Student: The target is a bacterial DUF1993 domain-containing protein.

Target sequence: MSIYEMTVPCFAQMLRALQGFLKKGEAHARELGCDSKNLLQSRLAPDMHNLASQVQFTCTQAQEAVLRLGQQPLSALDAPDDMEQANALIERTLQLLSSADRARIEEGAQRQLSIELPNGMAFDMTGSEYARNWVTPQFYFHLVTAYSILRNNGVQLGKADYVPHMFAYLRQPAA

Starting minibinder: SEFSEDELQRIVFGEVPDIVRRNPDLRRAYEAARASGNEFILMRALARSGSPTAARHARALLRFHILVQNGEIENRPR

Predicted complex (target, then binder):
Amino acid sequence: MSIYEMTVPCFAQMLRALQGFLKKGEAHARELGCDSKNLLQSRLAPDMHNLASQVQFTCTQAQEAVLRLGQQPLSALDAPDDMEQANALIERTLQLLSSADRARIEEGAQRQLSIELPNGMAFDMTGSEYARNWVTPQFYFHLVTAYSILRNNGVQLGKADYVPHMFAYLRQPAA
Amino acid sequence: SEFSEDELQRIVFGEVPDIVRRNPDLRRAYEAARASGNEFILMRALARSGSPTAARHARALLRFHILVQNGEIENRPR
């Protein structure tokens, strides 16, 4: 599988699912009469990042996959302050993914790149190793954590919300 | 700011409100929430009841849940 196919269309599909989770989260907050900003500030545990940051980090991984594999400058994303900003962030990320150049991404597979953390740690890898071993697990970690925060707050999410695209593979009944 | 910590304590760990005891649908939701460990059954029923007092109670339950999950308050009575 090409590193383009394991990143760009896969992340785009899952970011659309994330939009669906957040829409249900807003509906849940409205039903309970609560400001949906409370959900964005909610955490799965005291030492884990809140929902706003999980959305930011999910979008960051998808954006950085395009930028790093395409040899483009990184751009920082801010955590959203409300659900409108959260959706706008996801839409901007989807636009970047939709405009990504397949050939440019594929050429990134053999290049060396580094992931530098704020604490000073740095990790050196090929673009192929980055795609398989870093950005893909990081993207899904934050995505699943966002799903889980919403579930933990009573939003009625199920597997169909996580993989709504699976219905494209539904076996047709025999006549 | 809508709720003090003392008020959240009374709501979460205090006596079941009269509206829950007197309303069969809310009483069933309360028992179902206890039996399953899923407090959102009661929260949704309270919010749907049409009572401003019940709706406020639902908001307090959700607020308490969030504060506990964030590590800002303890999930135990005083």

All structures and binding changes here are computed predictions, unconfirmed by measurement.

What does the binder swap E7Q do?

Tutor: It is computed to be favorable, so this mutant becomes the current lead. Position 7, in helix 1, loses its negative charge but has no stable target contact before or after. Elsewhere, binder R63 gains a hydrogen bond to target N38, while binder R44 leaves target Q156 and binder Q69 loses its bond to the backbone of target L44. These shifts don't clearly explain the gain.

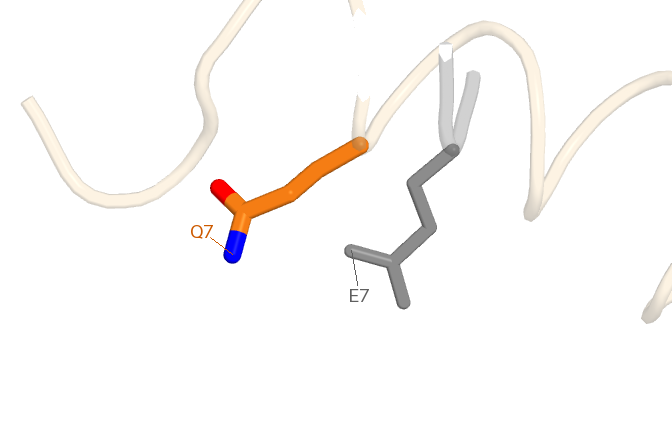
E7Q, with the old side chain gray and the new one orange; target residues, blue in close-ups, are too distant to appear. Throughout, dashed lines are the polar contacts of just the one model drawn; some don't hold up in repeat predictions, and the text doesn't count them.

Student: What about L62F, in helix 4?

Tutor: It is predicted to be neutral, and the current lead stays. Leucine touches target C34, whereas the larger aromatic ring also reaches H28, L32 and L39. Covering more surface does not automatically improve a design.

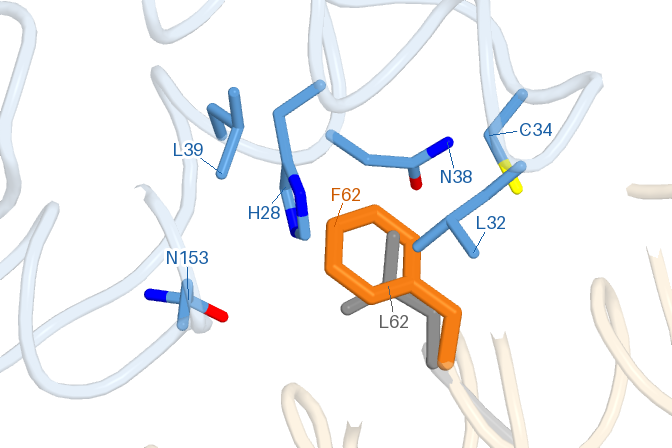
L62F among target H28, L32, C34 and L39.

Student: And R59E, I66Y and Q69N together, in the same helix?

Tutor: Computed binding goes down sharply. In the current lead, R59 rests against target G33 and C34, I66 against target N38 and S42, and Q69 hydrogen-bonds to target N152. The mutant cannot be placed reliably on the target, so its contacts are unknown. The reversed charge, the bulky ring or the shorter amide could each be responsible.

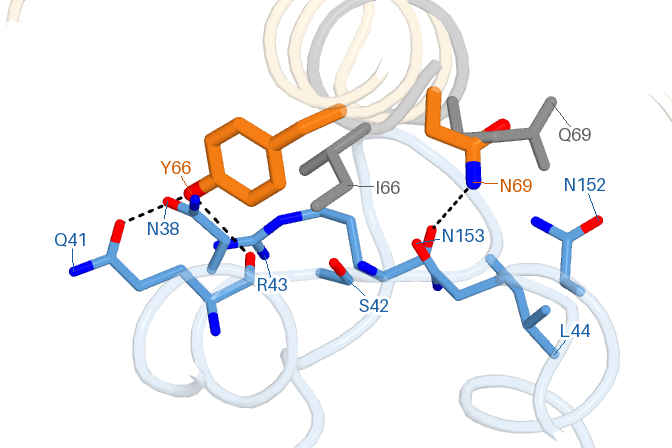
I66Y and Q69N near target N38, S42 and N152.

Student: How does A47I fare?

Tutor: It is predicted to be strongly deleterious. The binder's alanine, in helix 3, sits against target L32, and with isoleucine no dependable complex emerges. The likely reason is that a methyl group fits this spot and a larger, branched side chain crowds it.

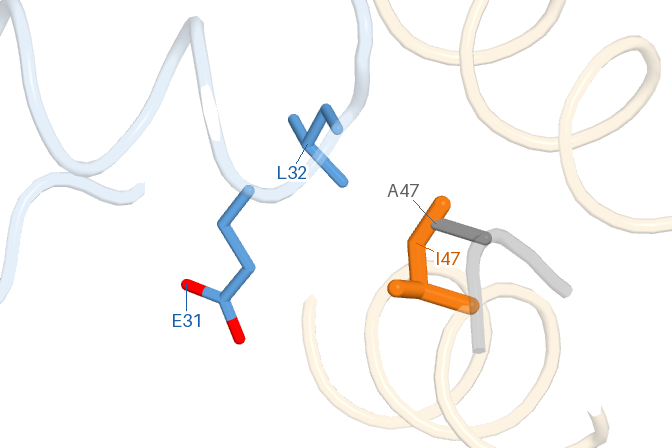
A47I beside target E31 and L32.

Student: What happens with R48A, L62I and I66V?

Tutor: That combination is computed to be highly unfavorable. Alanine at 48, in helix 3, gives up a salt bridge to target E31. The other swaps keep their contacts: I62 touches target C34 and adds L32, and V66 still meets target N38 and S42. Binder R44 gains contact with target L32 as binder M43 loses it, and binder H65 loses a hydrogen bond to target N152 and its contact with N153. The missing salt bridge is a plausible cause, though it isn't tested alone.

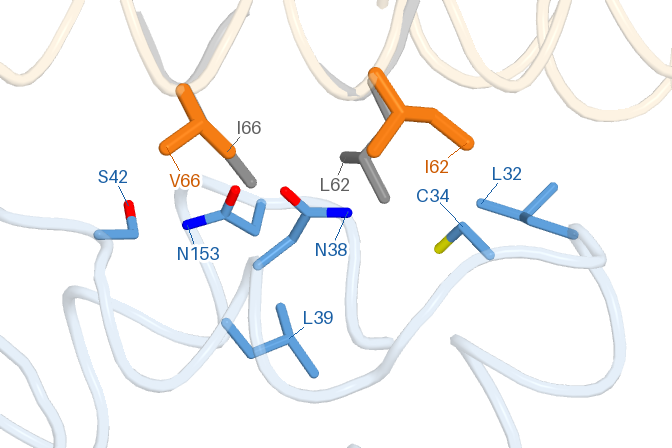
I66V and L62I with target L32, C34, N38 and S42.

Student: What about F40Y, Q69E and N70Q?

Tutor: Computed binding falls steeply. Binder F40, in helix 3, lies against target N153 and G154. In helix 4, Q69 bonds to target N152, and N70 to the backbone of target Q41 and R43. An added hydroxyl, a new charge or a longer amide might upset these fits, but the mutant's placement is too uncertain to say which.

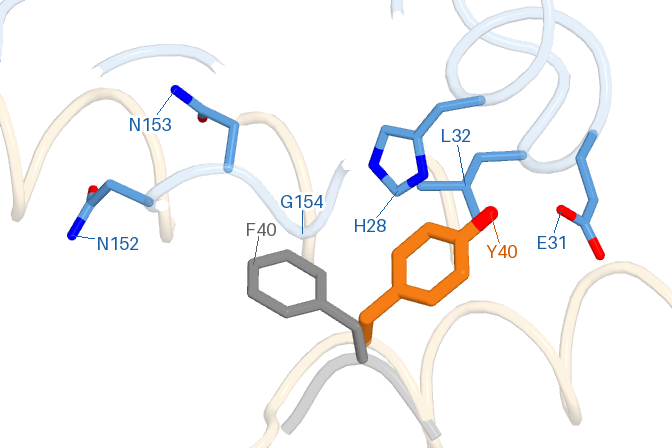
F40Y overlaid on the current lead's pose, near target N153 and G154.

Student: And E39P, S51N and L62F?

Tutor: This mutant is predicted to be beneficial, and all three swaps enter the current lead. Binder positions 39, in helix 3, and 51, in a loop, make no lasting target contact before or after. F62 extends from target C34 to L32 and L39, and binder F40 picks up target H28 and L32, although binder H65 loses a hydrogen bond to target N152. Since L62F alone is neutral, the other swaps probably matter, perhaps by adjusting how helix 3 sits.

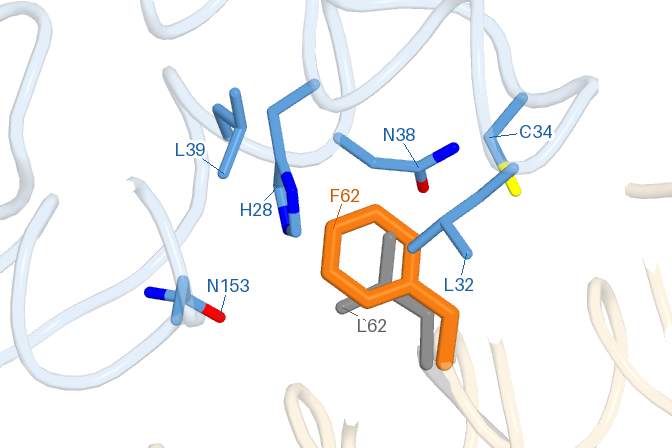
L62F with target L32, C34 and L39 nearby.

Student: What do F40L, I66L and Q69E do?

Tutor: They are computed to be very unfavorable. In the current lead, F40 spans target H28, L32, N153 and G154, I66 meets target N38 and S42, and Q69 hydrogen-bonds to target S42, N152 and N153. The mutant has no trustworthy bound structure. Leucine may fill either site poorly, and glutamate cannot donate hydrogen bonds as glutamine's amide does.

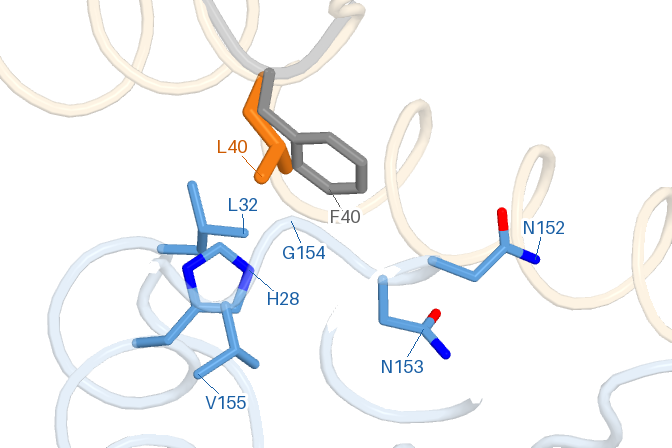
F40L superimposed on the current lead's pose, near target H28, L32, N153 and G154.

Student: How about R44L, A58Q and R59Q?

Tutor: Computed binding goes far down. Binder R44, in helix 3, lies along target E31. In helix 4, A58 grazes target L32 and R59 covers target G33 and C34. Removing positive charge near E31 or enlarging the alanine could hurt, but there is no reliable complex in which to check.

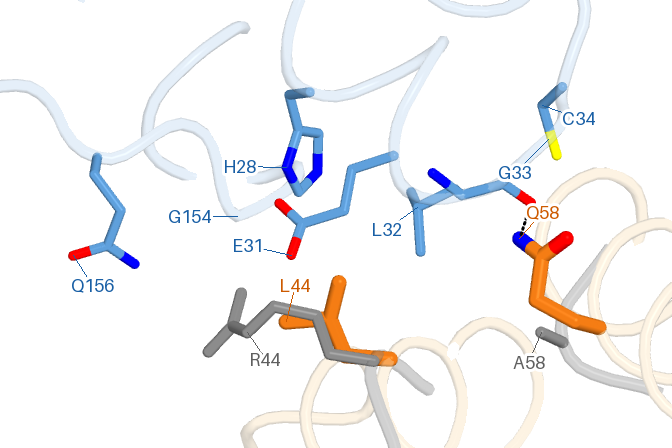
R44L and A58Q near target E31, L32 and G33.

Student: What does Y30A do, in helix 2?

Tutor: Computed binding holds level, and the swap isn't kept. Neither the binder's tyrosine nor the alanine steadily touches the target, which may be why the ring is dispensable.

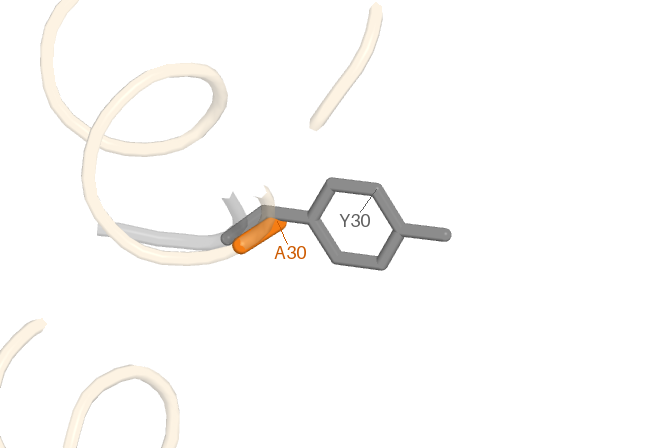
Y30A, with no target residue close enough to draw.

Student: And R22A, in helix 1?

Tutor: It is predicted to be neutral too, leaving the current lead unchanged. This binder position has no persistent target contact with either side chain.

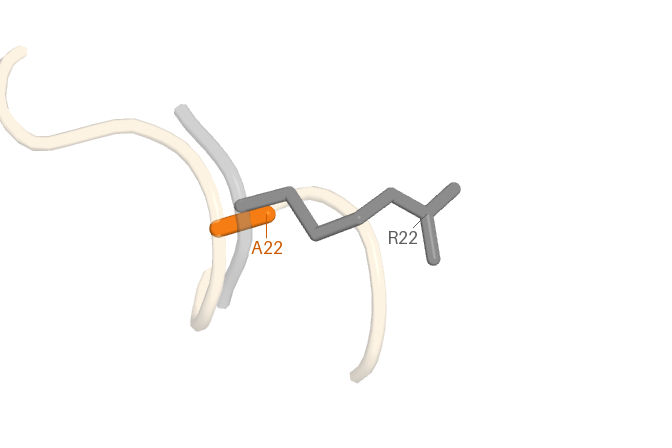
R22A, with no target residue within drawing range.

Student: What comes of R48Q, F62Y and R63T?

Tutor: The set is predicted to be severely deleterious. The current lead has R48 paired with target E31, F62 against target L32, C34 and L39, and R63 hydrogen-bonded to target N38. The mutant finds no convincing placement. Glutamine cannot form the salt bridge, tyrosine brings a hydroxyl to a greasy patch, and threonine has less reach, so several causes are possible.

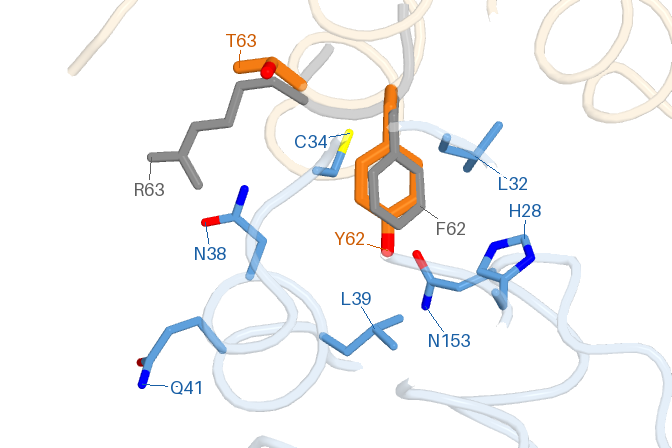
F62Y and R63T near target L32, C34, N38 and L39.

Student: What about N23D, R44K and R63I?

Tutor: Computed binding goes up, making this the current lead. K44 keeps arginine's contact with target E31 and adds a salt bridge to it. I63 only brushes target N38, giving up the hydrogen bond, and loop position 23 stays out of contact. Binder F62 gains target H28, while binder F40 loses target L32. The new charge pair is an appealing explanation, but the three swaps share the result.

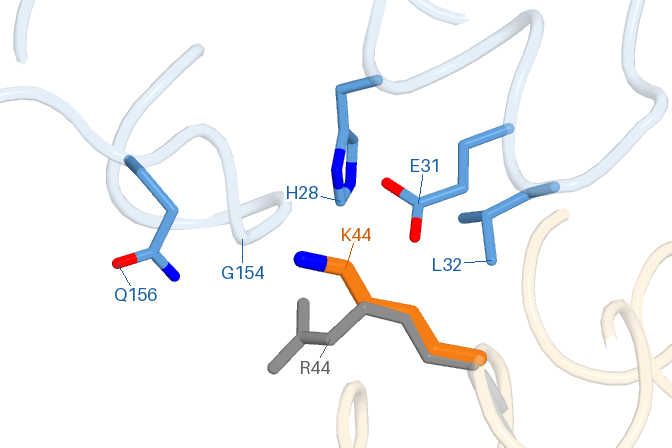
R44K beside target H28, E31 and L32.

Student: How do R22A, L26F and Y30A fare together?

Tutor: They are computed to be neutral, and none is carried forward. These positions in binder helices 1 and 2 have no steady hold on the target in either design, which fits their tolerance.

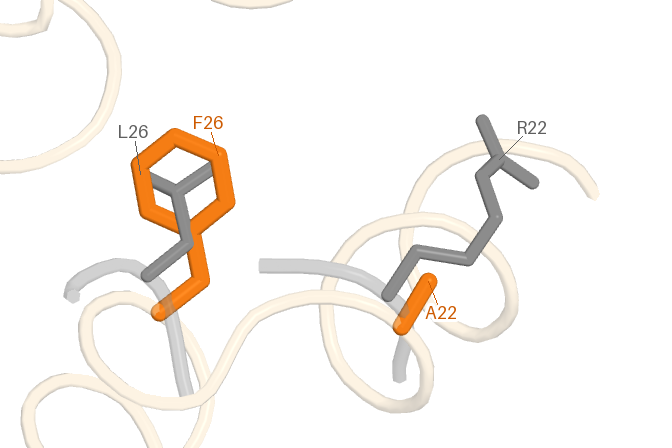
R22A and L26F, with no target residue near enough to show.

Student: And I63R, H65Y and Q69E, in helix 4?

Tutor: There is a large drop in computed binding. In the current lead, I63 skims target N38, H65 bonds to the backbone of target N152 and leans on N153, and Q69 bonds to target S42, N152 and N153. The new contacts can't be modelled with confidence. Earlier leads carry R63, so suspicion falls more on the larger ring at 65 or the charge at 69.

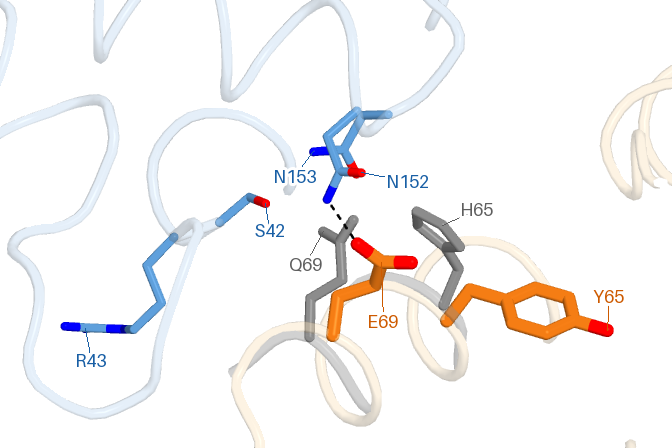
Q69E and H65Y with target S42, R43, N152 and N153.

Student: What happens with Q7D, L26F and K44R?

Tutor: This mutant is predicted to be neutral, so the current lead stands. Binder positions 7 and 26 remain out of contact. R44 touches target E31 without lysine's salt bridge. Binder F40 regains target L32 and binder I63 settles against target N38, while binder F62 loses target H28. Either these shifts compensate, or that salt bridge matters less than it seemed.

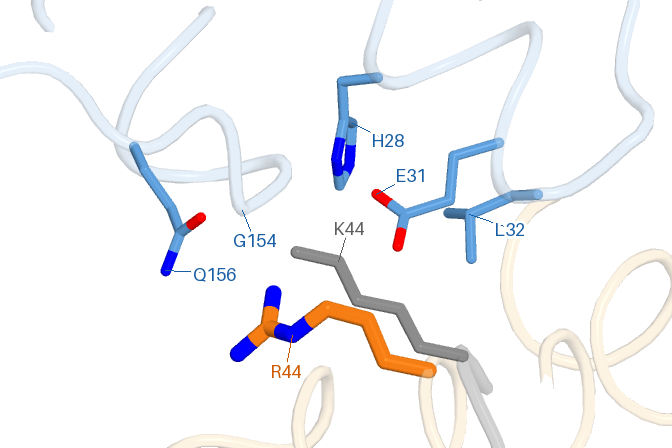
K44R near target H28, E31 and L32.

Student: How about F40Y, K44E and R59Y?

Tutor: Together they are computed to be strongly unfavorable. They alter the binder's ring on target N153 and G154, its lysine paired with target E31, and its arginine over target G33 and C34. No credible bound arrangement results. Repulsion between the new glutamate and E31 is a reasonable guess, though either tyrosine could contribute.

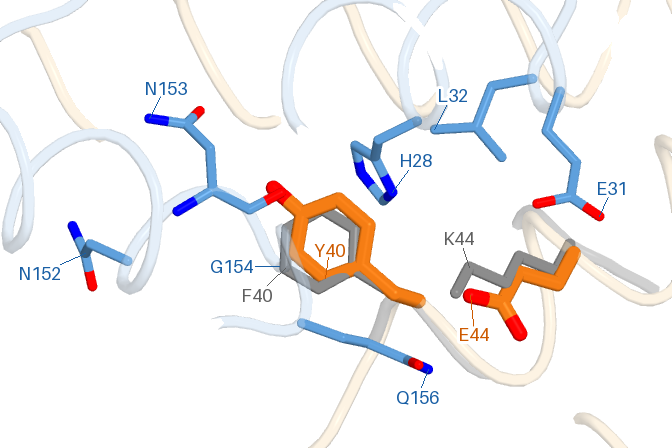
F40Y and K44E near target E31, N153 and G154.

Student: What do F62L, I63E and Q69N do?

Tutor: Computed binding goes down, and the current lead is kept. L62 retains target C34 but loses H28, L32 and L39. E63 loses the light touch on target N38, and the shorter N69 bonds to target N152 but no longer to S42 or N153. Target N152 gains a contact from binder F40 and a hydrogen bond from binder H65, apparently too little to compensate.

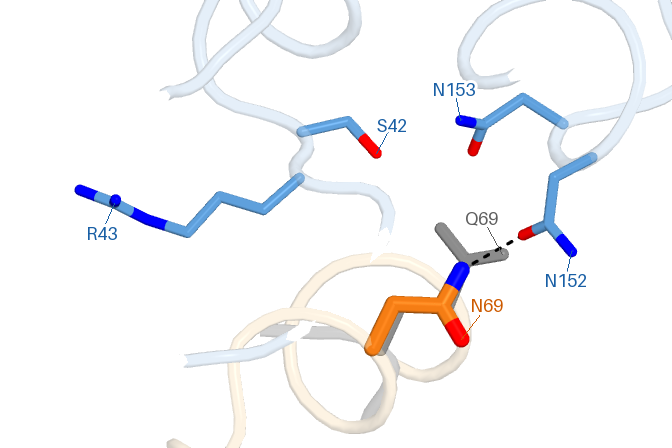
Q69N with target S42, R43, N152 and N153.

Student: Which design is best overall?

Tutor: The current lead, carrying E7Q, N23D, E39P, R44K, S51N, L62F and R63I. Its computed binding is far above the start's, and its interface is confidently predicted.

Final sequence: SEFSEDQLQRIVFGEVPDIVRRDPDLRRAYEAARASGNPFILMKALARSGNPTAARHARALFIFHILVQNGEIENRPR

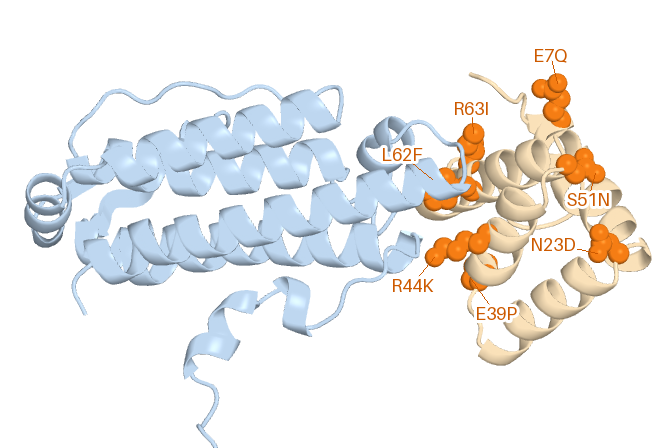
The final complex, with the target pale blue, the binder pale orange and side chains that differ from the start as orange spheres.

Student: So what does this target want from a binder?

Tutor: The predictions favor an interface carried by binder helices 3 and 4. Target E31 is best met by positive side chains: arginine at 48, and lysine or arginine at 44. Around target L32 and C34, they favor the binder's nonpolar M43, a small alanine at 47 and phenylalanine at 62, although that ring brings no gain alone. Binder F40 covers target N153 and G154, binder R59 covers target G33 and C34, and binder I66 meets target N38 and S42.

The polar part suits hydrogen bonders of matching length: binder H65 for the backbone of target N152, Q69 for target S42, N152 and N153, and N70 for the backbone of target Q41 and R43. Binder positions 22, 26 and 30 tolerate the swaps tried.

The clearest thing to avoid is bulk at 47. Predicted binding also falls in mutants that remove the positive charge at 44, 48 or 59, replace F40 or I66, or shorten or charge Q69, but those warnings all come from combined swaps.